Nanobody designs against a YtxH domain-containing protein

Target, a YtxH domain-containing protein from a Blastocatellia bacterium (possibly a single domain of it): MCAALTDVTAIDLLKFVSGGLVGSFIGSYLAHRFTLHRDRDGRLRNFRGFLEEWRAIVEQTNTDDIPTQYFEHVRSFRREAERVRGDFRDRSEFSRLVIAIGHMTPEAIRAPGKPSRDILAESIDSFLQFVRNA

Starting nanobody, numbered sequentially along the chain: DVQLVESGGGVVQPGGSLRLSCVASGYTSDLRPKGWYRQAPGKEREKVAHIYSGGSTSYADSAKGRFTISRDESKNTVYLQMNSLRPEDTAAYYCRALDLRALEFYWGQGTLVTVSS

Co-folded model of the target and the binder:
Amino acid sequence: MCAALTDVTAIDLLKFVSGGLVGSFIGSYLAHRFTLHRDRDGRLRNFRGFLEEWRAIVEQTNTDDIPTQYFEHVRSFRREAERVRGDFRDRSEFSRLVIAIGHMTPEAIRAPGKPSRDILAESIDSFLQFVRNA
Amino acid sequence: DVQLVESGGGVVQPGGSLRLSCVASGYTSDLRPKGWYRQAPGKEREKVAHIYSGGSTSYADSAKGRFTISRDESKNTVYLQMNSLRPEDTAAYYCRALDLRALEFYWGQGTLVTVSS
Repeated sequence: MCAALTDVTAIDLLKFVSGGLVGSFIGSYLAHRFTLHRDRDGRLRNFRGFLEEWRAIVEQTNTDDIPTQYFEHVRSFRREAERVRGDFRDRSEFSRLVIAIGHMTPEAIRAPGKPSRDILAESIDSFLQFVRNA
Repeated sequence: DVQLVESGGGVVQPGGSLRLSCVASGYTSDLRPKGWYRQAPGKEREKVAHIYSGGSTSYADSAKGRFTISRDESKNTVYLQMNSLRPEDTAAYYCRALDLRALEFYWGQGTLVTVSS
């Protein structure tokens, strides 16, 4: 009686522990994947918000009195883009858009109707669409 | 070969209306019509209207309230509806398109608009 119960119980415990270890490994993997997915979505939302704010500044600025926030976006753009670079499958398109925007000068916004202002606005809009399709 | 084809120009009396169209065609689909410029005799080319990829619009002061830019993405076409036309609107009207790959602008050949009594 005791030896038979002990042997069956030990085998069942070993199977249970083995199934629990495999299930725990799969559960840890799935939890890690969910965390990575949530972190990616957060990074992409933050970058989208950065671009949307910059685009609004470009659209609303009608004079040579350029908001400080514009220059803050110019200075931080490459850093903000680097945070999300790994989140895009099409790395060559990402790099192309970063280069196109990253060459904008602070003076791109100064004169309404100038090509450099429209190119900046269109470049940001192109990147926003690229982010939305990610 | 990529081309911008403007149409809808012509002669009209003051107070009249015209609708300009610009279609981008070619083997690549990178070219997107975005806006209109105009050049009157003896003057520099000036912006009339632009419709951005995000959907917002920009107009020259002389066009506000009279001209409307719109687009049909399925036809790769941009339109300029010009109402309440005045003699000073007489010009060659040029479509401007964005090359999405280069992020640079490309010009059409122009269509003539003449507003005269």

All structures and binding effects here come from computation, not from measurement.

Design 1. His50 to Tyr, in CDR2, where the histidine hydrogen-bonds to target Glu122. Relative to the starting design, the swap is likely neutral for binding. Tyrosine keeps the bond and adds packing on Glu122, but other contacts go, including the salt bridge from binder Arg96 to target Asp118. Gains and losses may cancel. The starting design remains the template.

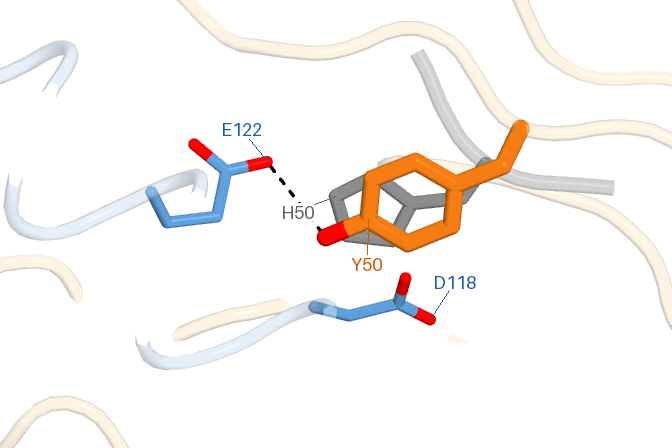
His50 to Tyr beside target Asp118 and Glu122, with the old side chain gray, the new one orange and target residues blue. Only one of the repeated predictions is pictured each time, with dashes for its possible hydrogen bonds; the text goes by what most predictions agree on, which may be fewer bonds.

Design 2. Ser56 to Arg, in CDR2, where the serine hydrogen-bonds to target Arg55. The predicted change in binding is a large decrease. The complex can no longer be modelled reliably. A long, positive side chain may be both crowded and repelled beside the target's arginine. Ser56 stays.

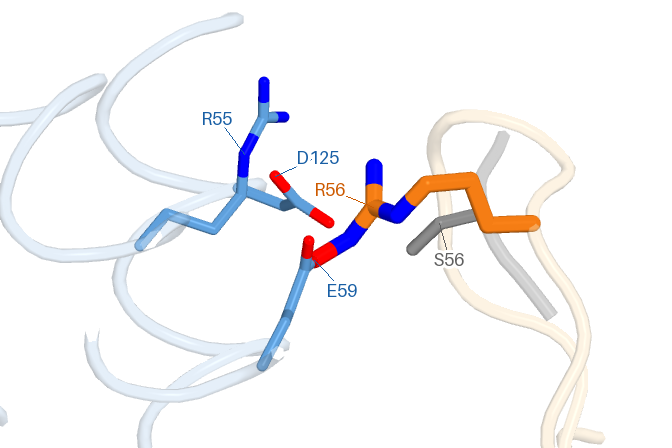
Ser56 to Arg, with target Arg55, Glu59 and Asp125.

Design 3. Ser53 to Leu, in CDR2. The serine hydrogen-bonds to target Glu122 through both backbone and side chain, and rests against Asp125. The computed outcome for target engagement is an improvement. Leucine gives up the side-chain bond, keeps the backbone one, and lies against target Asp125 and Ser126. Elsewhere, binder His50 now touches target Asp118, and binder Arg101 forms a salt bridge with target Glu93. Covering more of the helix seems worth the lost bond. This becomes the template.

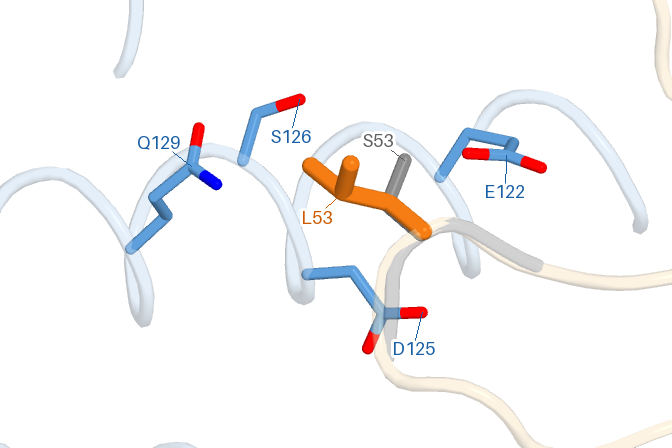
Ser53 to Leu, with target Glu122, Asp125, Ser126 and Gln129.

Design 4. Phe105 to Tyr, in CDR3, where the ring sits against target Pro115, Asp118 and Ile119. The variant shows much poorer predicted binding, with no dependable placement on the target. Only a hydroxyl is added, so this largely nonpolar spot may lack room or a partner for it. The swap is dropped.

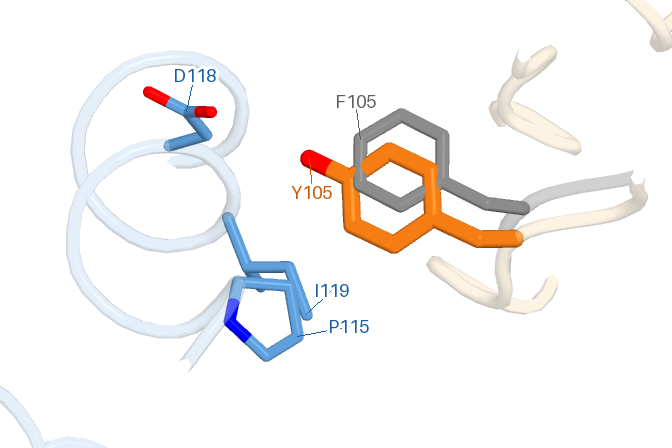
Phe105 to Tyr, with target Pro115, Asp118 and Ile119.

Design 5. Leu53 to His. The leucine covers target Asp125 and Ser126 while its backbone bonds to Glu122. Against the template, the swap is likely very detrimental to binding. No trustworthy complex emerges. A flat, polar ring probably cannot reproduce the fit of leucine's branched hydrocarbon. Leu53 stays.

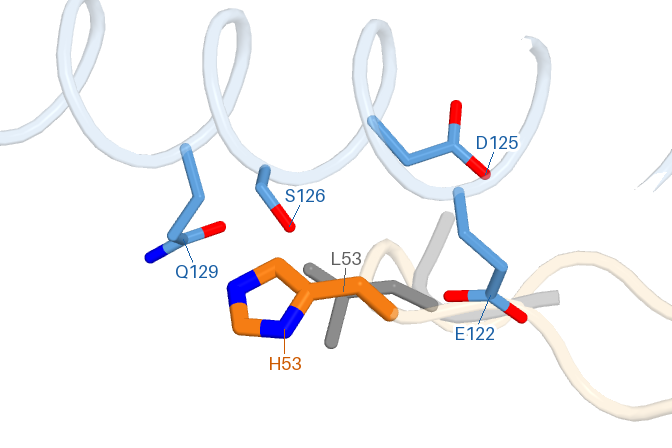
Leu53 to His, with target Glu122, Asp125, Ser126 and Gln129.

Design 6. Glu104 to Tyr, at a CDR3 position with no lasting contact with the target. The predicted change in binding is a decrease. Tyrosine makes no steady contact either, so the contacts do not explain the result. The template is unchanged.

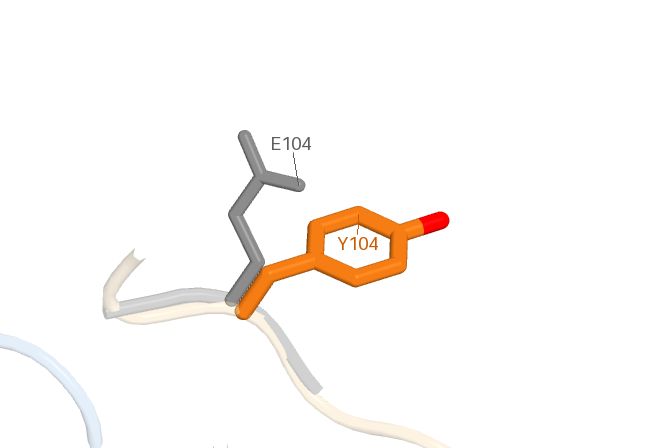
Glu104 to Tyr, with no target residue near enough to draw.

Design 7. Ser56 to Glu, replacing the serine that bonds to target Arg55. The modelled outcome for engagement is a large loss, and the binder's position becomes uncertain. Glutamate could in principle pair with Arg55, yet it fares badly, as arginine does. Size, or any charge at this spot, may be the trouble. The serine is kept.

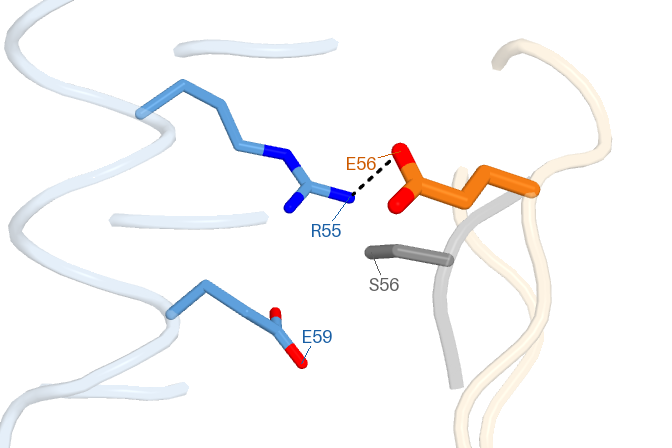
Ser56 to Glu, with target Arg55 and Glu59.

Design 8. Leu53 to Asn, at the residue lying across target Asp125 and Ser126. The variant shows far poorer predicted binding. Asparagine still touches Asp125 and gains a hydrogen bond to target Gln129, but loses Ser126 and the backbone bond to Glu122. The backbone bond from binder Gly54 to Asp125 also goes. One new polar contact apparently cannot make up for a loosened loop. The template stands.

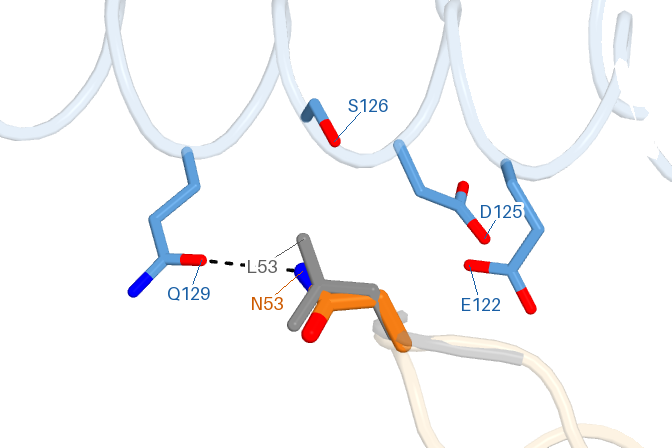
Leu53 to Asn, with target Glu122, Asp125, Ser126 and Gln129.

Design 9. Ser56 to Asp, again at the partner of target Arg55. Relative to the template, this is likely highly detrimental to binding. The model finds no convincing arrangement of the two chains. Even a short acid fails, which suggests that the position needs a small, uncharged side chain. Ser56 remains.

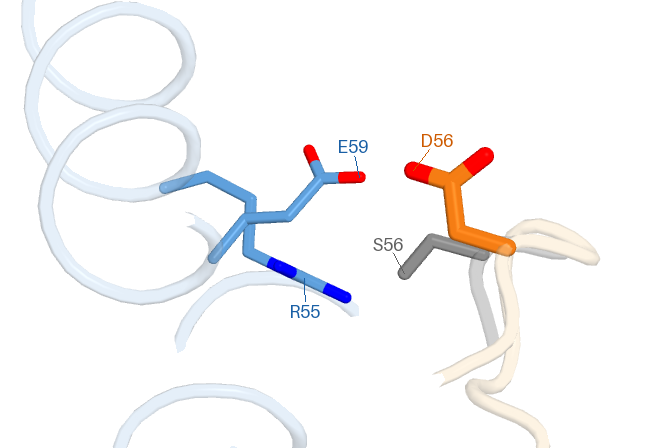
Ser56 to Asp, with target Arg55 and Glu59.

Design 10. His50 to Tyr, now on the template carrying Leu53, where the histidine touches target Asp118 and hydrogen-bonds to Glu122. The predicted change in binding is an increase. Tyrosine keeps both contacts and also packs on Glu122, although the salt bridge from binder Arg96 to Asp118 is again among the losses. The same swap is neutral in design 1, so Leu53 may seat the loop in a way that lets the larger ring pay off. Tyr50 joins the template.

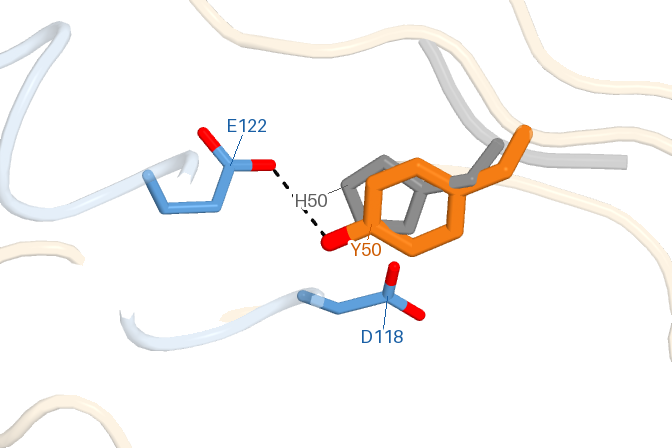
His50 to Tyr on the Leu53 template, with target Asp118 and Glu122.

Design 11. Ile51 to Ala, at a CDR2 residue that only grazes target Glu122. The expected outcome for engagement is a loss. Alanine grazes it too. Binder Tyr37 and Phe105 gain contacts with target Asp118, while binder Arg101 loses its salt bridge to target Glu93. Isoleucine here usually points into the nanobody core, so shrinking it may shift the binding surface. Ile51 is retained.

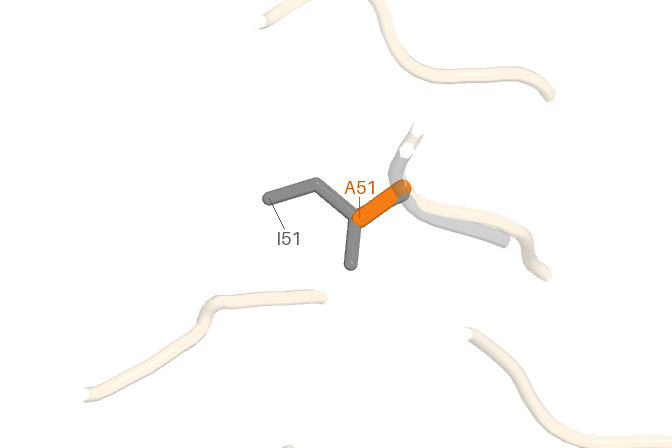
Ile51 to Ala, with no target residue within drawing range.

Design 12. Arg101 to Trp, in CDR3. The arginine forms a salt bridge with target Glu93 and a backbone bond to target Arg96, whose like charge lies close by. The variant shows much poorer computed binding. Tryptophan keeps the backbone bond and packs on that arginine, but the salt bridge is gone, and binder Tyr50 loses touch with target Asp118. Pairing with Glu93 seems to matter more than relieving the repulsion. Arg101 stays.

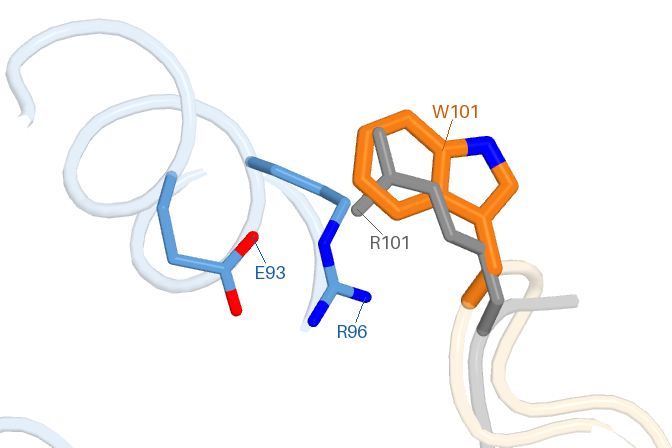
Arg101 to Trp, with target Glu93 and Arg96.

Design 13. Tyr52 to Asp, in CDR2. The tyrosine hydrogen-bonds to target Asp118 and lies against Asp118, Ala121 and Glu122. Compared with the template, the swap is likely very harmful to binding. No reliable docking is found. Aspartate removes a broad ring and brings negative charge to an acidic surface, and either could account for the result. The swap is discarded.

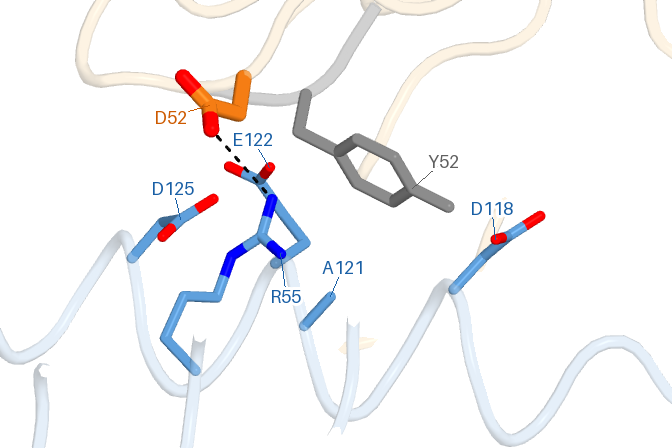
Tyr52 to Asp, with target Asp118, Ala121, Glu122 and their neighbours.

Design 14. Gly54 to Asn, in CDR2, where the glycine backbone bonds to target Asp125. The predicted change in binding is a decrease. Asparagine keeps that bond and adds packing on Asp125, so the contacts offer no clear explanation. Partly burying an amide without a new hydrogen bond may carry a cost. The template is unchanged.

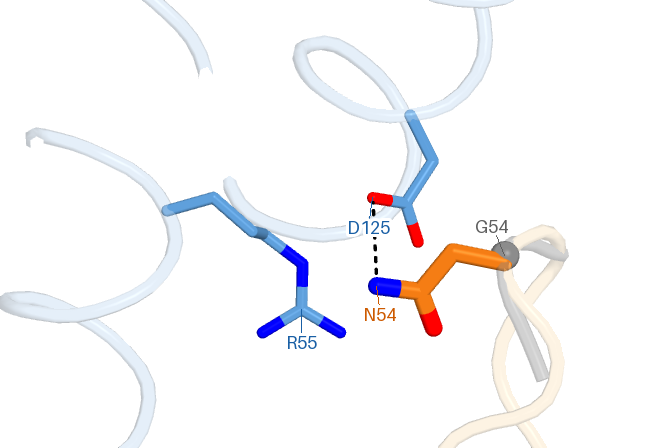
Gly54 to Asn, with target Arg55 and Asp125.

Design 15. Leu53 to Asp, replacing the side chain that covers target Asp125 and Ser126. The computed outcome for engagement is a heavy loss, and the binder has no well-defined position. Nonpolar packing is traded for an acid next to target Glu122 and Asp125, which probably repel it. Leu53 stays.

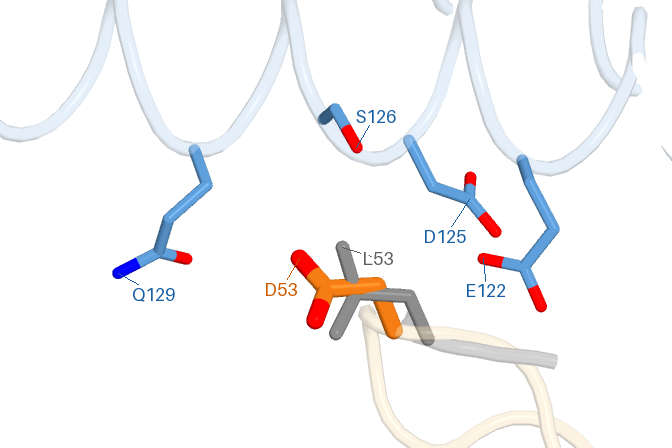
Leu53 to Asp, with target Glu122, Asp125, Ser126 and Gln129.

Design 16. Leu53 to Phe, at the same contact with target Asp125 and Ser126. The variant shows far poorer predicted binding, and the modelled complex is unreliable. Being nonpolar is apparently not enough: like histidine, phenylalanine may be too broad and rigid for the space. The leucine is kept.

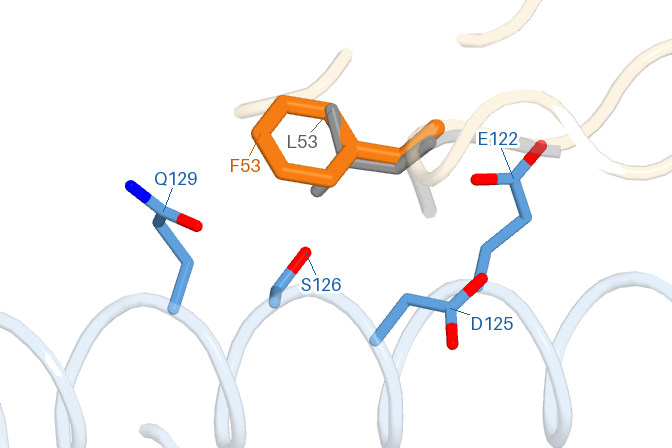
Leu53 to Phe, with target Glu122, Asp125, Ser126 and Gln129.

Design 17. Gly54 to Leu, where only a backbone bond joins the glycine to target Asp125. Relative to the template, the swap is likely beneficial for binding. Leucine keeps the bond and packs on target Asp125 and Leu128. Asparagine, though similar in size, makes no contact with Leu128, so the gain probably comes from this hydrophobic pairing. Leu54 is carried forward.

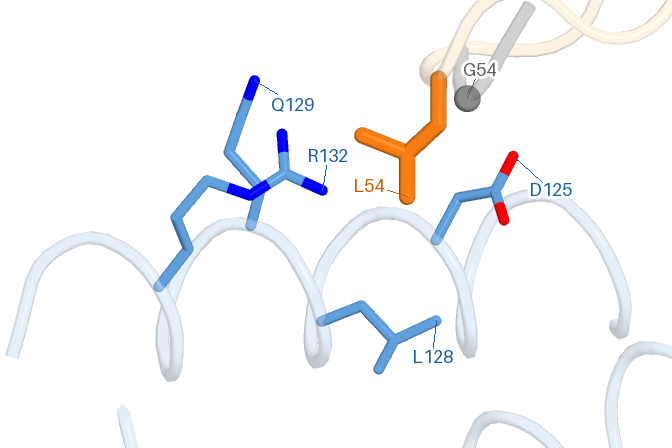
Gly54 to Leu, with target Asp125, Leu128, Gln129 and Arg132.

Design 18. Leu53 to Ser, restoring the starting residue in place of the leucine on target Asp125 and Ser126. The predicted change in binding is a large decrease. Serine regains its side-chain bond to target Glu122 but packs on neither Asp125 nor Ser126. That packing appears to remain important with Tyr50 and Leu54 present. The template keeps Leu53.

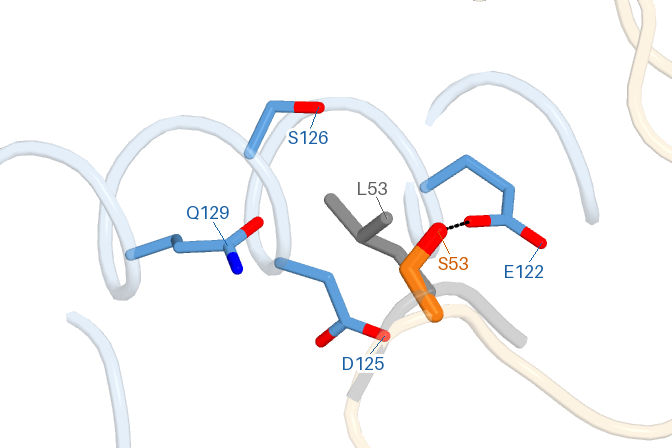
Leu53 to Ser, with target Glu122, Asp125, Ser126 and Gln129.

The best overall is design 17, which combines His50 to Tyr, Ser53 to Leu and Gly54 to Leu. Its interface is modelled with confidence, and it is predicted to bind far better than the starting nanobody.

Final sequence: DVQLVESGGGVVQPGGSLRLSCVASGYTSDLRPKGWYRQAPGKEREKVAYIYLLGSTSYADSAKGRFTISRDESKNTVYLQMNSLRPEDTAAYYCRALDLRALEFYWGQGTLVTVSS

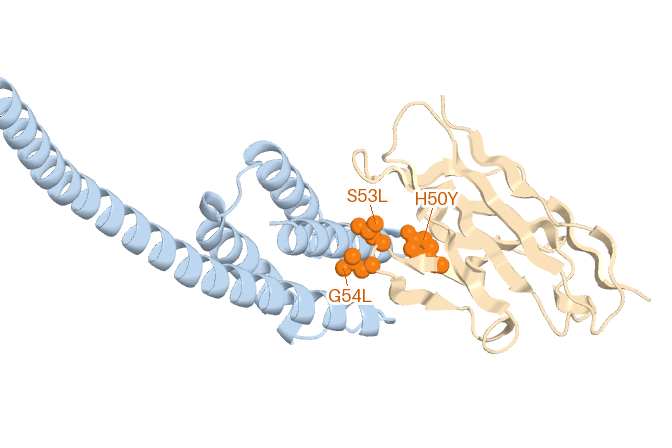
The whole final complex, with the target pale blue, the binder pale orange and the side chains that differ from the start as orange spheres.

The predictions favor a binder that covers the target's helical, acidic stretch around Asp118, Glu122 and Asp125. In CDR2, they favor tyrosines at 50 and 52, which combine ring packing with hydrogen bonds to target Glu122 and Asp118 respectively. Leucines at 53 and 54 extend the contact to target Ser126 and Leu128 while keeping backbone bonds to the acids. Position 56 does best with a small, neutral serine facing target Arg55. Binder Lys34 and Lys47 supply salt bridges to Glu122 and Asp118, though neither is varied here.

In CDR3, the predictions favor arginine at 101 to pair with target Glu93, and phenylalanine at 105 against target Pro115 and Ile119. Binder Leu98 and Leu103, also untested, add nonpolar contact with Ile119.

They disfavor charge at binder position 56, an acid at 52, polar or aromatic side chains at 53, asparagine at 54, tryptophan at 101 and a hydroxyl on the ring at 105. They also favor keeping binder Ile51 and Glu104, even though these make little or no contact with the target.